The target is the cyclophilin-type PPIase domain of bovine spliceosome-associated protein CWC27 homolog. The site considered here spans several strands, the loops around them and a few helical residues, and it mixes nonpolar and charged side chains.

Target sequence: TNGKVLLKTTAGDIDIELWSKEAPKACRNFIQLCLEAYYDNTIFHRVVPGFIVQGGDPTGTGTGGESIYGVPFKDEFHSRLRFNRRGLVAMANAGPHDNGSQFFFTLGRADELNNKHTIFGKVTGDTVYNMLRLTEVDIDDEERPRNSHKIRSCEV

The binder is a nanobody, with this starting sequence: QVQLQESGGGLVQPGSSLRLSCAASGFTFSEYWMHWVRQAPGKGPEWVSIINRDGDITNYATSVKGRFSISRDNPSKTLYLQMNSLRPEDSAVYYCARFKFEVGRSPGSRSYLDYRGQGTQVTVSS

The two are predicted to dock like this:
């Protein structure tokens, strides 16, 4: 069976199904960071309406966060996993094989990201509407929410 | 060379409508998501709306949702913003902008807008 993580956020709970067969390193990283409370009280620091919601940086700046492996880890692309719908969960990066702790949710189709970001899971059930509530914030000229939602805690 | 040319601004009364246009050249317009942004005097740029390549995904700033409508016509390489029920706080220079496709872990002050036109002035005054 696929792994599951529950993010308890200020916008409501977000239930994530992980695809460990397709993205084993990304999923292990995400699960372990959740178990270590690494994401607790981290904000969703970037919102691009219609595109993505990004978080997972304990510094809140957009430049921080580390993987459980101590170094950035490799991309895990799969031909059947495409950025073709909302509610996908994927790793942020600053180039190839540069995965740390930051992740994002898709808010719709984003084919431009195919083969650039590791998809490692999906938001399940009606909790997709809580994910969409993360976008109901005022956004400044740097795509940063003025009143950011945050992860309160994670349950594996 | 990439060019974006905004038009359709003007001086109007509150409650009026305007339709802004953005003519694009120098790139494959249909391959880019597009934004409208605006800048009021003494303020930084404010994001207004976004539209994907095919026009089937759109979104809006909360301040304009329900009043503004973004659209595009890929054959004519033109982006539009229909602005209804205009308010004095909508007064600004409006820019269309080309979107850069990045989901980075770089400094949060980095702009993701790839290119911007010269703008068109909208003034809403009683």
């Amino acid at each position: 069976t696929n792994g599951k993580v529950l993010l308890k956020t200020t916008a409501g709970d977000i239930d994530i199904e992980l695809w460990s067969k397709e993205a084993p390193k990304a999923c292990r990283n995400f699960i372990q960071l959740c178990l270590e409370a690494y994401y607790d009280n981290t904000i969703f620091h970037r919102v691009v309406p219609g595109f993505i919601v990004q978080g997972g940086d304990p510094t809140g700046t957009g430049t921080g966060g580390e993987s459980i492996y101590g170094v950035p880890f490799k991309d895990e692309f799969h031909s059947r996993l495409r950025f073709n719908r909302r509610g996908l969960v994927a790793m942020a990066n600053a180039g190839p094989h540069d995965n740390g702790s930051q992740f994002f949710f898709t808010l719709g189709r984003a084919d431009e990201l195919n083969n650039k970001h590791t998809i490692f899971g999906k938001v399940t059930g009606d909790t997709v509407y809580n994910m969409l509530r993360l976008t109901e914030v005022d956004i400044d000229d740097e795509e940063r929410p003025r009143n950011s939602h945050k992860i309160r805690s994670c349950e594996v | 060379q990439v060019q974006l040319q905004e038009s359709g601004g003007g001086l109007v009364q509150p409650g009026s409508s305007l339709r802004l246009s953005c003519a694009a050249s120098g790139f494959t317009f249909s391959e880019y998501w597009m934004h409208w942004v605006r800048q009021a005097p003494g303020k930084g740029p404010e994001w207004v709306s976004i539209i994907n390549r095919d026009g089937d995904i759109t979104n809006y700033a909360t301040s304009v949702k329900g009043r503004f409508s973004i659209s595009r016509d890929n054959p004519s390489k033109t982006l539009y913003l229909q602005m209804n029920s205009l308010r004095p706080e909508d007064s600004a220079v409006y820019y269309c902008a080309r979107f850069k496709f990045e989901v980075g872990r770089s400094p949060g002050s980095r702009s993701y807008l790839d290119y911007r036109g010269q703008g068109t002035q909208v003034t809403v005054s009683s």

Residues are numbered sequentially along each chain, not by an antibody scheme, and CDR1 to CDR3 are the binder's variable loops. Nothing here is measured experimentally: structures and binding effects alike are computational predictions.

## Candidate 1: Gly104Ser

Gly104Ser is predicted to enhance affinity. The starting nanobody has no reliably modelled position on the target, whereas this one settles with the backbone of its CDR3 Ser104 hydrogen-bonded to target Gln54. Glycine has the same backbone groups, so serine may help by restricting the loop's flexibility. This becomes the best design so far.

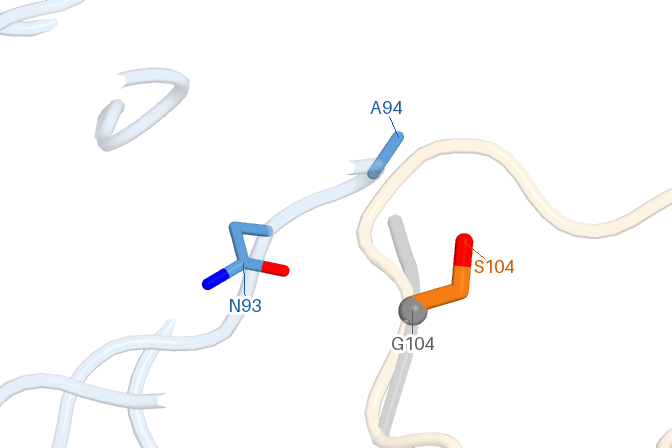
Gly104Ser, with the old residue in gray, the new side chain in orange and target Asn93 and Ala94 in blue. Only one of the repeated predictions is pictured each time, with dashes for its possible hydrogen bonds; the text follows the consensus of the predictions, so the two can differ.

## Candidate 2: Trp33Phe and Phe101Leu

Trp33Phe with Phe101Leu is expected to leave the binder about as potent as the best design so far. In CDR1, the smaller ring at 33 keeps target Phe51 and trades Gly50 for Glu112. In CDR3, Leu101 retains target Glu112 and adds Val48 and Leu113. Binder Arg53, however, loses its salt bridge to target Glu112, and binder Phe99 its nonpolar packing. Gains and losses may cancel, and neither mutation is kept.

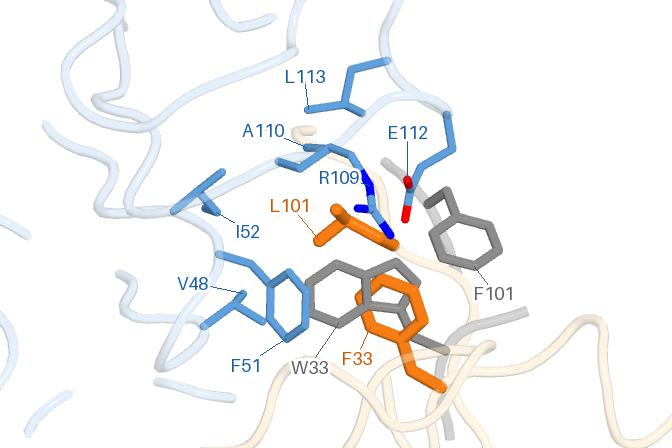
Phe101Leu and Trp33Phe near target Val48, Phe51, Glu112 and Leu113.

## Candidate 3: Ile57Val and Phe99Glu

For Ile57Val with Phe99Glu, the computed call is far worse. Beforehand, CDR2 Ile57 grazes target Gly50, and CDR3 Phe99 rests against target Val48 and Phe51; afterward, the binder cannot be placed reliably. Replacing a packed ring with a charge could be costly in this setting, but the two effects are not separated. The pair is discarded.

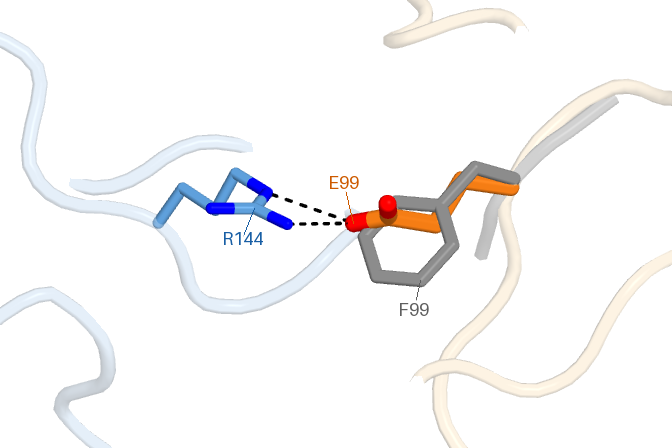
Phe99Glu and target Arg144, with the old binder superimposed on the new pose.

## Candidate 4: Glu102Ile

Glu102Ile has no clear predicted consequence for complex formation. This CDR3 residue hydrogen-bonds to target Arg46 through its backbone both before and after, which may explain why an acid and a branched hydrocarbon serve about equally well. The best design so far keeps its glutamate.

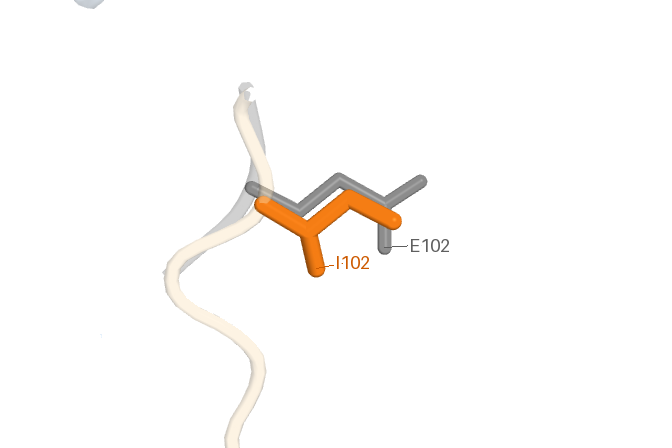
Glu102Ile, with no target residue near enough to be drawn.

## Candidate 5: Ser104Tyr

As for Ser104Tyr, the binder ends up with weaker predicted binding. Tyrosine preserves the backbone bond to target Gln54 and adds contact with target Ala94, but the adjacent binder Val103 comes away from target Ile52 and Gln54. The bulky ring may gain its own contact at its neighbor's expense. Serine stays.

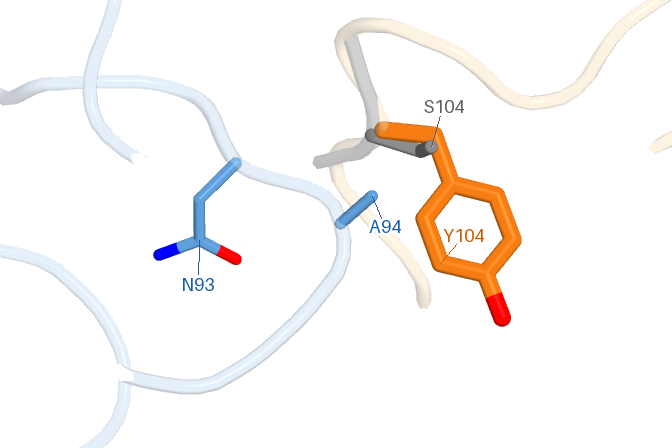
Ser104Tyr beside target Asn93 and Ala94.

## Candidate 6: Pro107Thr and Tyr112Thr

Pro107Thr and Tyr112Thr, both in CDR3, are together predicted to be neutral for affinity. Proline lies against target Thr63, while its replacement only brushes Gly62 and Thr63. Binder Thr112 keeps tyrosine's contact with target Glu143, adds a hydrogen bond to it and reaches target Arg46, but binder Ser111 loses its own bond to Glu143. The exchange appears even, and the pair is not adopted.

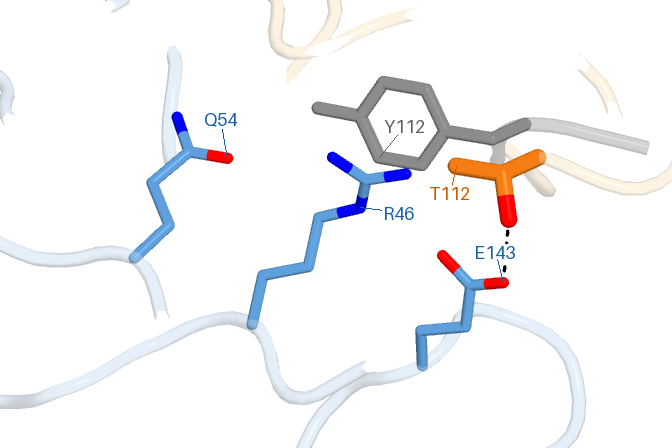
Tyr112Thr with target Arg46, Gln54 and Glu143.

## Candidate 7: Trp33Phe and Ile57Val

Trp33Phe with Ile57Val is expected to make the binder far more potent than the best design so far. Phe33 covers target Gly50 and Phe51 as tryptophan does, while Val57 exchanges a glancing contact with target Gly50 for packing against Pro49. Binder Arg53 gains a hydrogen bond to the backbone of target Arg109, and binder Lys65 a salt bridge with target Asp138.

The smaller side chains may let the nanobody seat more comfortably. Each has already appeared in a pair that brings no gain, so neither can take sole credit. Both are carried forward.

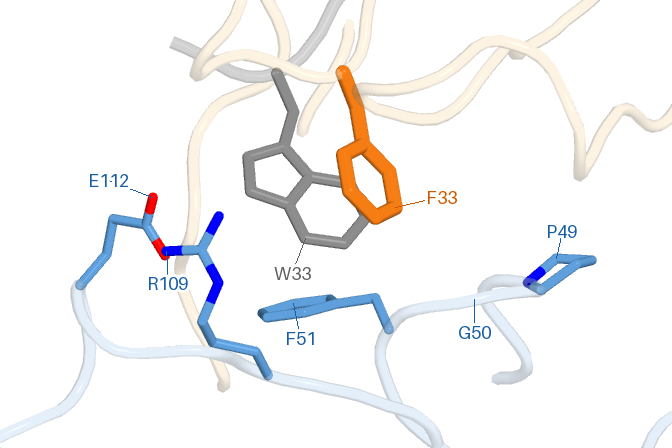
Trp33Phe among target Pro49, Gly50, Phe51, Arg109 and Glu112.

## Candidate 8: Phe99Glu and Glu102Ile

For Phe99Glu with Glu102Ile, the computed call is slightly better. Binder residue 99 gives up packing against target Val48 and Phe51 for a salt bridge with target Arg46, although it also lies near the like charge of target Glu143. Ile102 maintains the backbone bond to Arg46. Lost packing and repulsion may offset much of the salt bridge's benefit.

Both mutations are kept. Candidate 3 also carries Glu99, but with Trp33 and Glu102, so the acid's value seems to depend on the rest of the binder.

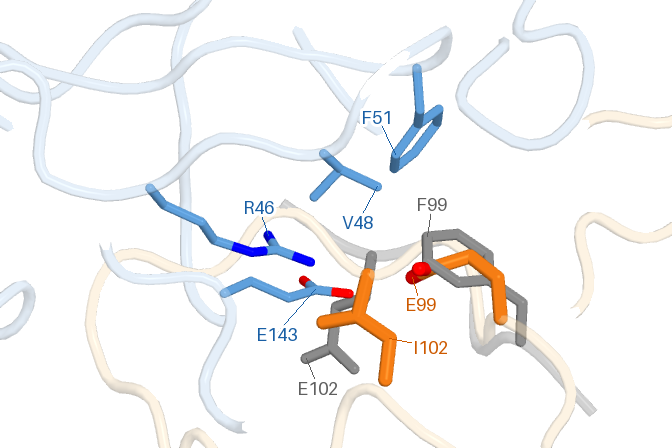
Phe99Glu and Glu102Ile with target Arg46, Val48, Phe51 and Glu143.

## Candidate 9: Phe33Trp and Glu99Phe

The predicted consequence of Phe33Trp with Glu99Phe is a large loss in complex formation. Phe99 recovers target Val48 and Phe51 but forfeits the Arg46 salt bridge. Trp33 still covers target Gly50 and Phe51 and adds a hydrogen bond to Glu112, while binder Glu31 loses a salt bridge with target Arg109. Because the step introducing Glu99 brings only a slight gain, this large fall suggests that the smaller ring at 33 matters, without proving it. Neither reversion is kept.

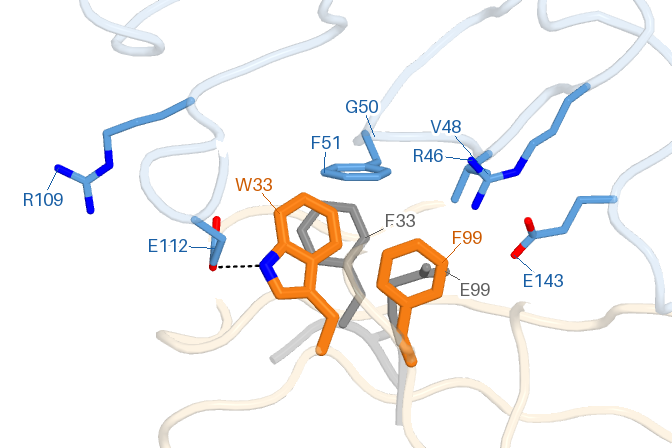
Phe33Trp and Glu99Phe near target Arg46, Val48, Phe51 and Glu112.

## Candidate 10: Arg53Tyr and Phe101Leu

With Arg53Tyr and Phe101Leu, modelled binding ends up far worse. In the best design so far, CDR2 Arg53 bonds to the backbone of target Arg109, despite their like charges, and forms a salt bridge with target Glu112. Binder Phe101 lies against target Phe51 and Glu112. The mutant has no dependable binding geometry and is dropped. Since Leu101 is tolerated in candidate 2, losing the arginine is the likelier cause.

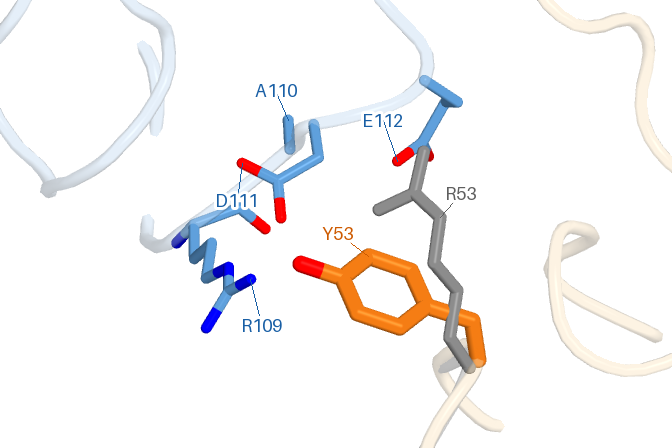
Arg53Tyr with target Arg109 through Glu112, the old binder overlaid on the new pose.

## Candidate 11: Phe101Val and Ile102Trp

Phe101Val with Ile102Trp is predicted to reduce affinity sharply. No trustworthy arrangement replaces the one in which binder Phe101 meets target Phe51 and Glu112 and the Ile102 backbone bonds to target Arg46. Valine may be too short, tryptophan too bulky for the loop, or both. The pair is set aside.

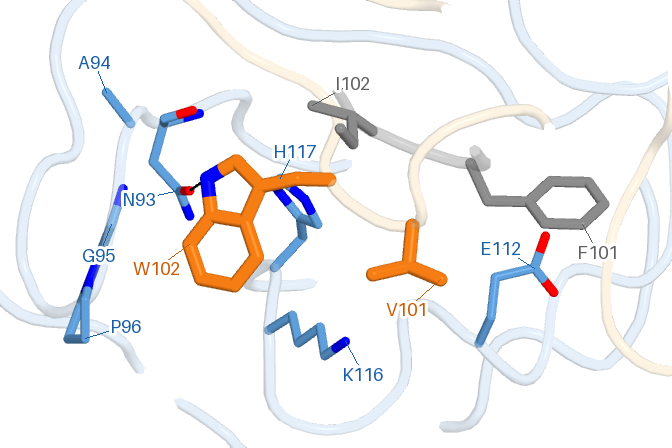
Ile102Trp and Phe101Val with target Asn93, Ala94, Glu112 and His117.

## Candidate 12: Ile50Asp and Pro107Tyr

Ile50Asp with Pro107Tyr is expected to render the binder far less potent. CDR2 Ile50 ordinarily sits against target Pro49, and binder Pro107 against target Thr63, but the mutant's placement is uncertain. Aspartate is a poor partner for a nonpolar proline ring, and tyrosine may disturb CDR3 where the smaller threonine is tolerated. Either could be responsible, and neither is retained.

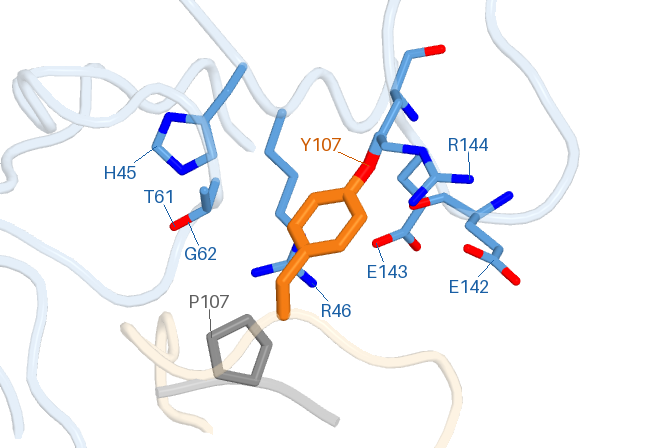
Pro107Tyr near target His45, Arg46, Gly62 and Glu143.

## Candidate 13: Glu99Arg

For Glu99Arg, the computed call is far worse. The mutation reverses the charge that pairs with target Arg46, and the complex no longer takes a well-defined form. Nearby target Glu143 might seem to invite a positive residue, but repulsion from Arg46 or arginine's greater length apparently dominates. Glutamate stays.

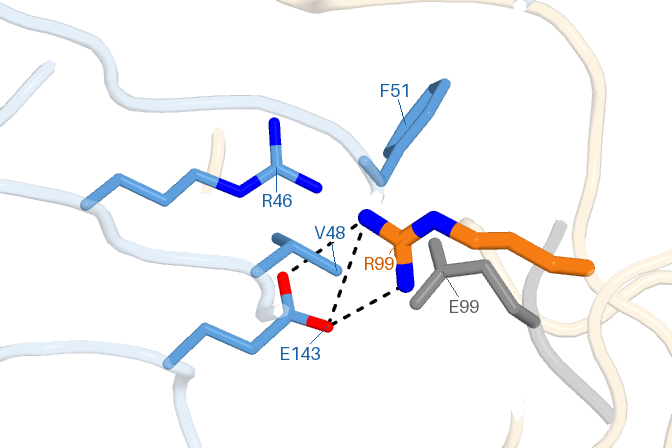
Glu99Arg with target Arg46, Val48, Phe51 and Glu143.

## Candidate 14: Arg105Asn and Leu113Asn

The predicted consequence of Arg105Asn with Leu113Asn, both in CDR3, is a loss in complex formation. Arg105 makes a salt bridge with target Asp98 and a backbone-to-backbone bond with target Asn93. Asparagine loses these, though it hydrogen-bonds to the target backbone at Ala92, Ala94 and Asp98. Binder residue 113 only skims target Asp141 and Glu143 in either form, so suspicion falls mainly on position 105. Both mutations are discarded.

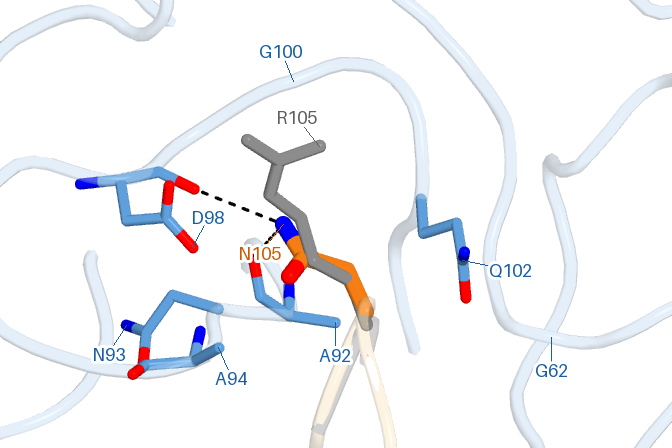
Arg105Asn among target Ala92, Asn93, Ala94, Asp98 and Gln102.

## Candidate 15: Asn59Trp and Glu99Tyr

As for Asn59Trp with Glu99Tyr, predicted binding ends up far weaker. In CDR2, Trp59 keeps target Pro49 and adds Ile139. Tyr99 replaces the salt bridge with hydrogen bonds to target Arg46 and Glu143, and it leans on Val48 and Phe51. Meanwhile, binder Pro45, Trp47 and Ile50 lose their packing against target Asp141, Ile139 and Pro49, respectively. The large rings may displace the surrounding surface, and the pair is not kept.

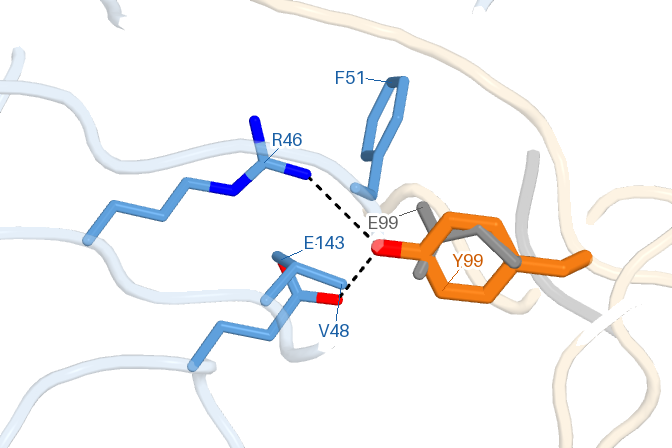
Glu99Tyr beside target Arg46, Val48, Phe51 and Glu143.

## Candidate 16: Phe101Leu and Gly108Asn

Phe101Leu with Gly108Asn is predicted to enhance affinity. Leucine meets target Phe51 and Glu112 just as phenylalanine does, and CDR3 residue 108 makes no lasting target contact before or after. These contacts do not explain the gain. A subtle change in loop shape might, since binder Val103 now reaches target His117 and binder Tyr112 reaches target Glu143. Both mutations are carried forward.

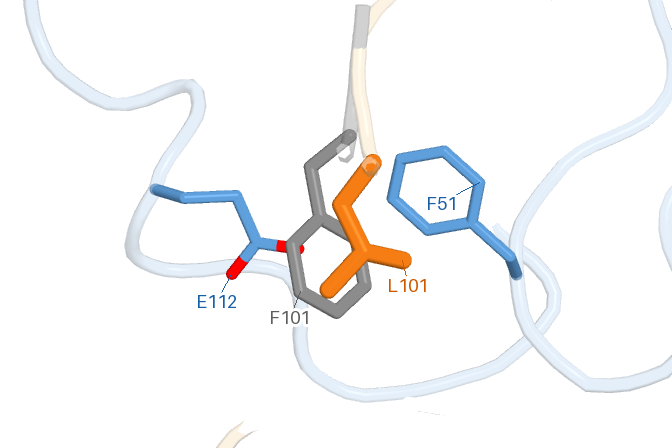
Phe101Leu with target Phe51 and Glu112.

## Candidate 17: Ser106Asp

Ser106Asp is expected to leave the binder about equally potent. This CDR3 serine lightly touches target Gly62, Thr63 and Ala94, while aspartate settles against Ala94. The new charge finds no salt-bridge partner, which may be why it adds little. Serine is retained.

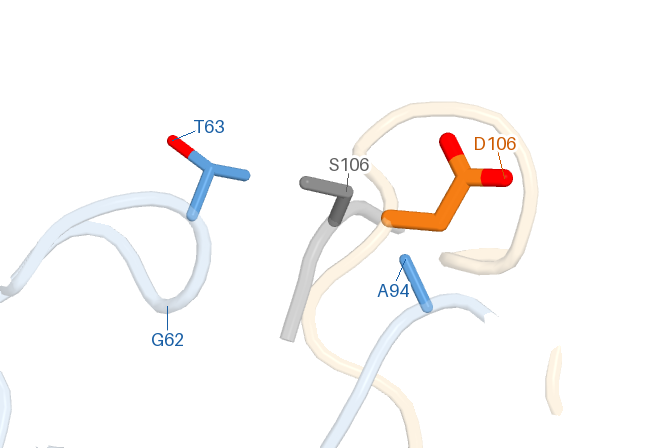
Ser106Asp near target Gly62, Thr63 and Ala94.

## The resulting design

The best design overall is candidate 16, which is predicted to bind far better than the start and has a confidently modelled interface. It carries Trp33Phe, Ile57Val, Phe99Glu, Phe101Leu, Glu102Ile, Gly104Ser and Gly108Asn.

Final sequence: QVQLQESGGGLVQPGSSLRLSCAASGFTFSEYFMHWVRQAPGKGPEWVSIINRDGDVTNYATSVKGRFSISRDNPSKTLYLQMNSLRPEDSAVYYCAREKLIVSRSPNSRSYLDYRGQGTQVTVSS

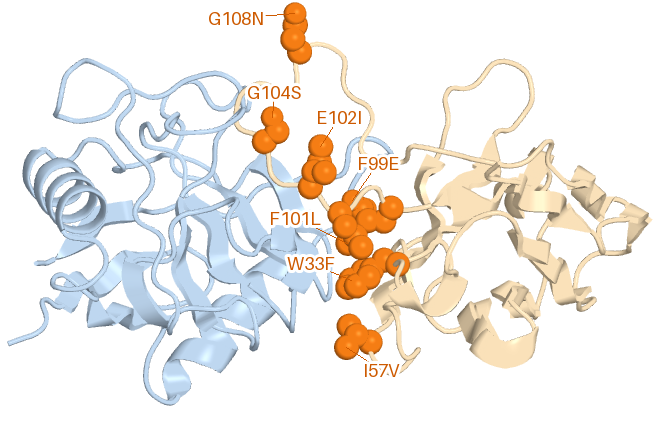
The final complex, with the target in pale blue, the binder in pale orange and side chains that differ from the start as orange spheres.

The predictions favor moderately sized nonpolar side chains around target Pro49, Gly50 and Phe51, supplied by binder Phe33, Ile50 and Leu101. Binder Val103, never itself varied, nestles among target Phe51, Ile52, Ala92, Phe104, Leu113 and His117. On either side of it, binder residues 102 and 104 bond through their backbones to target Arg46 and Gln54. Position 102 accepts glutamate or isoleucine, while 104 favors serine over glycine or tyrosine. Binder Val57 and Asn108 arrive in favorable pairs but have no steady contact in the final interface.

Around this center, the predictions favor complementary charges: binder Arg53 with target Glu112, binder Arg105 with target Asp98 and, alongside binder Phe33 and Ile102, Glu99 with target Arg46. The unchanged framework residues Pro45, Trp47 and Thr62 extend the interface along the target loop from Asp138 to Asp141.

The clearest things to avoid in the binder are arginine at 99 and tyrosine at 104, each tested alone. Paired mutations also caution against removing Arg53 or Arg105, putting an acid at 50, or placing tryptophan at 33, 59 or 102. On this target, a larger side chain can gain contacts of its own and still lower predicted affinity, so the favored choices are those that also leave their neighbors well seated.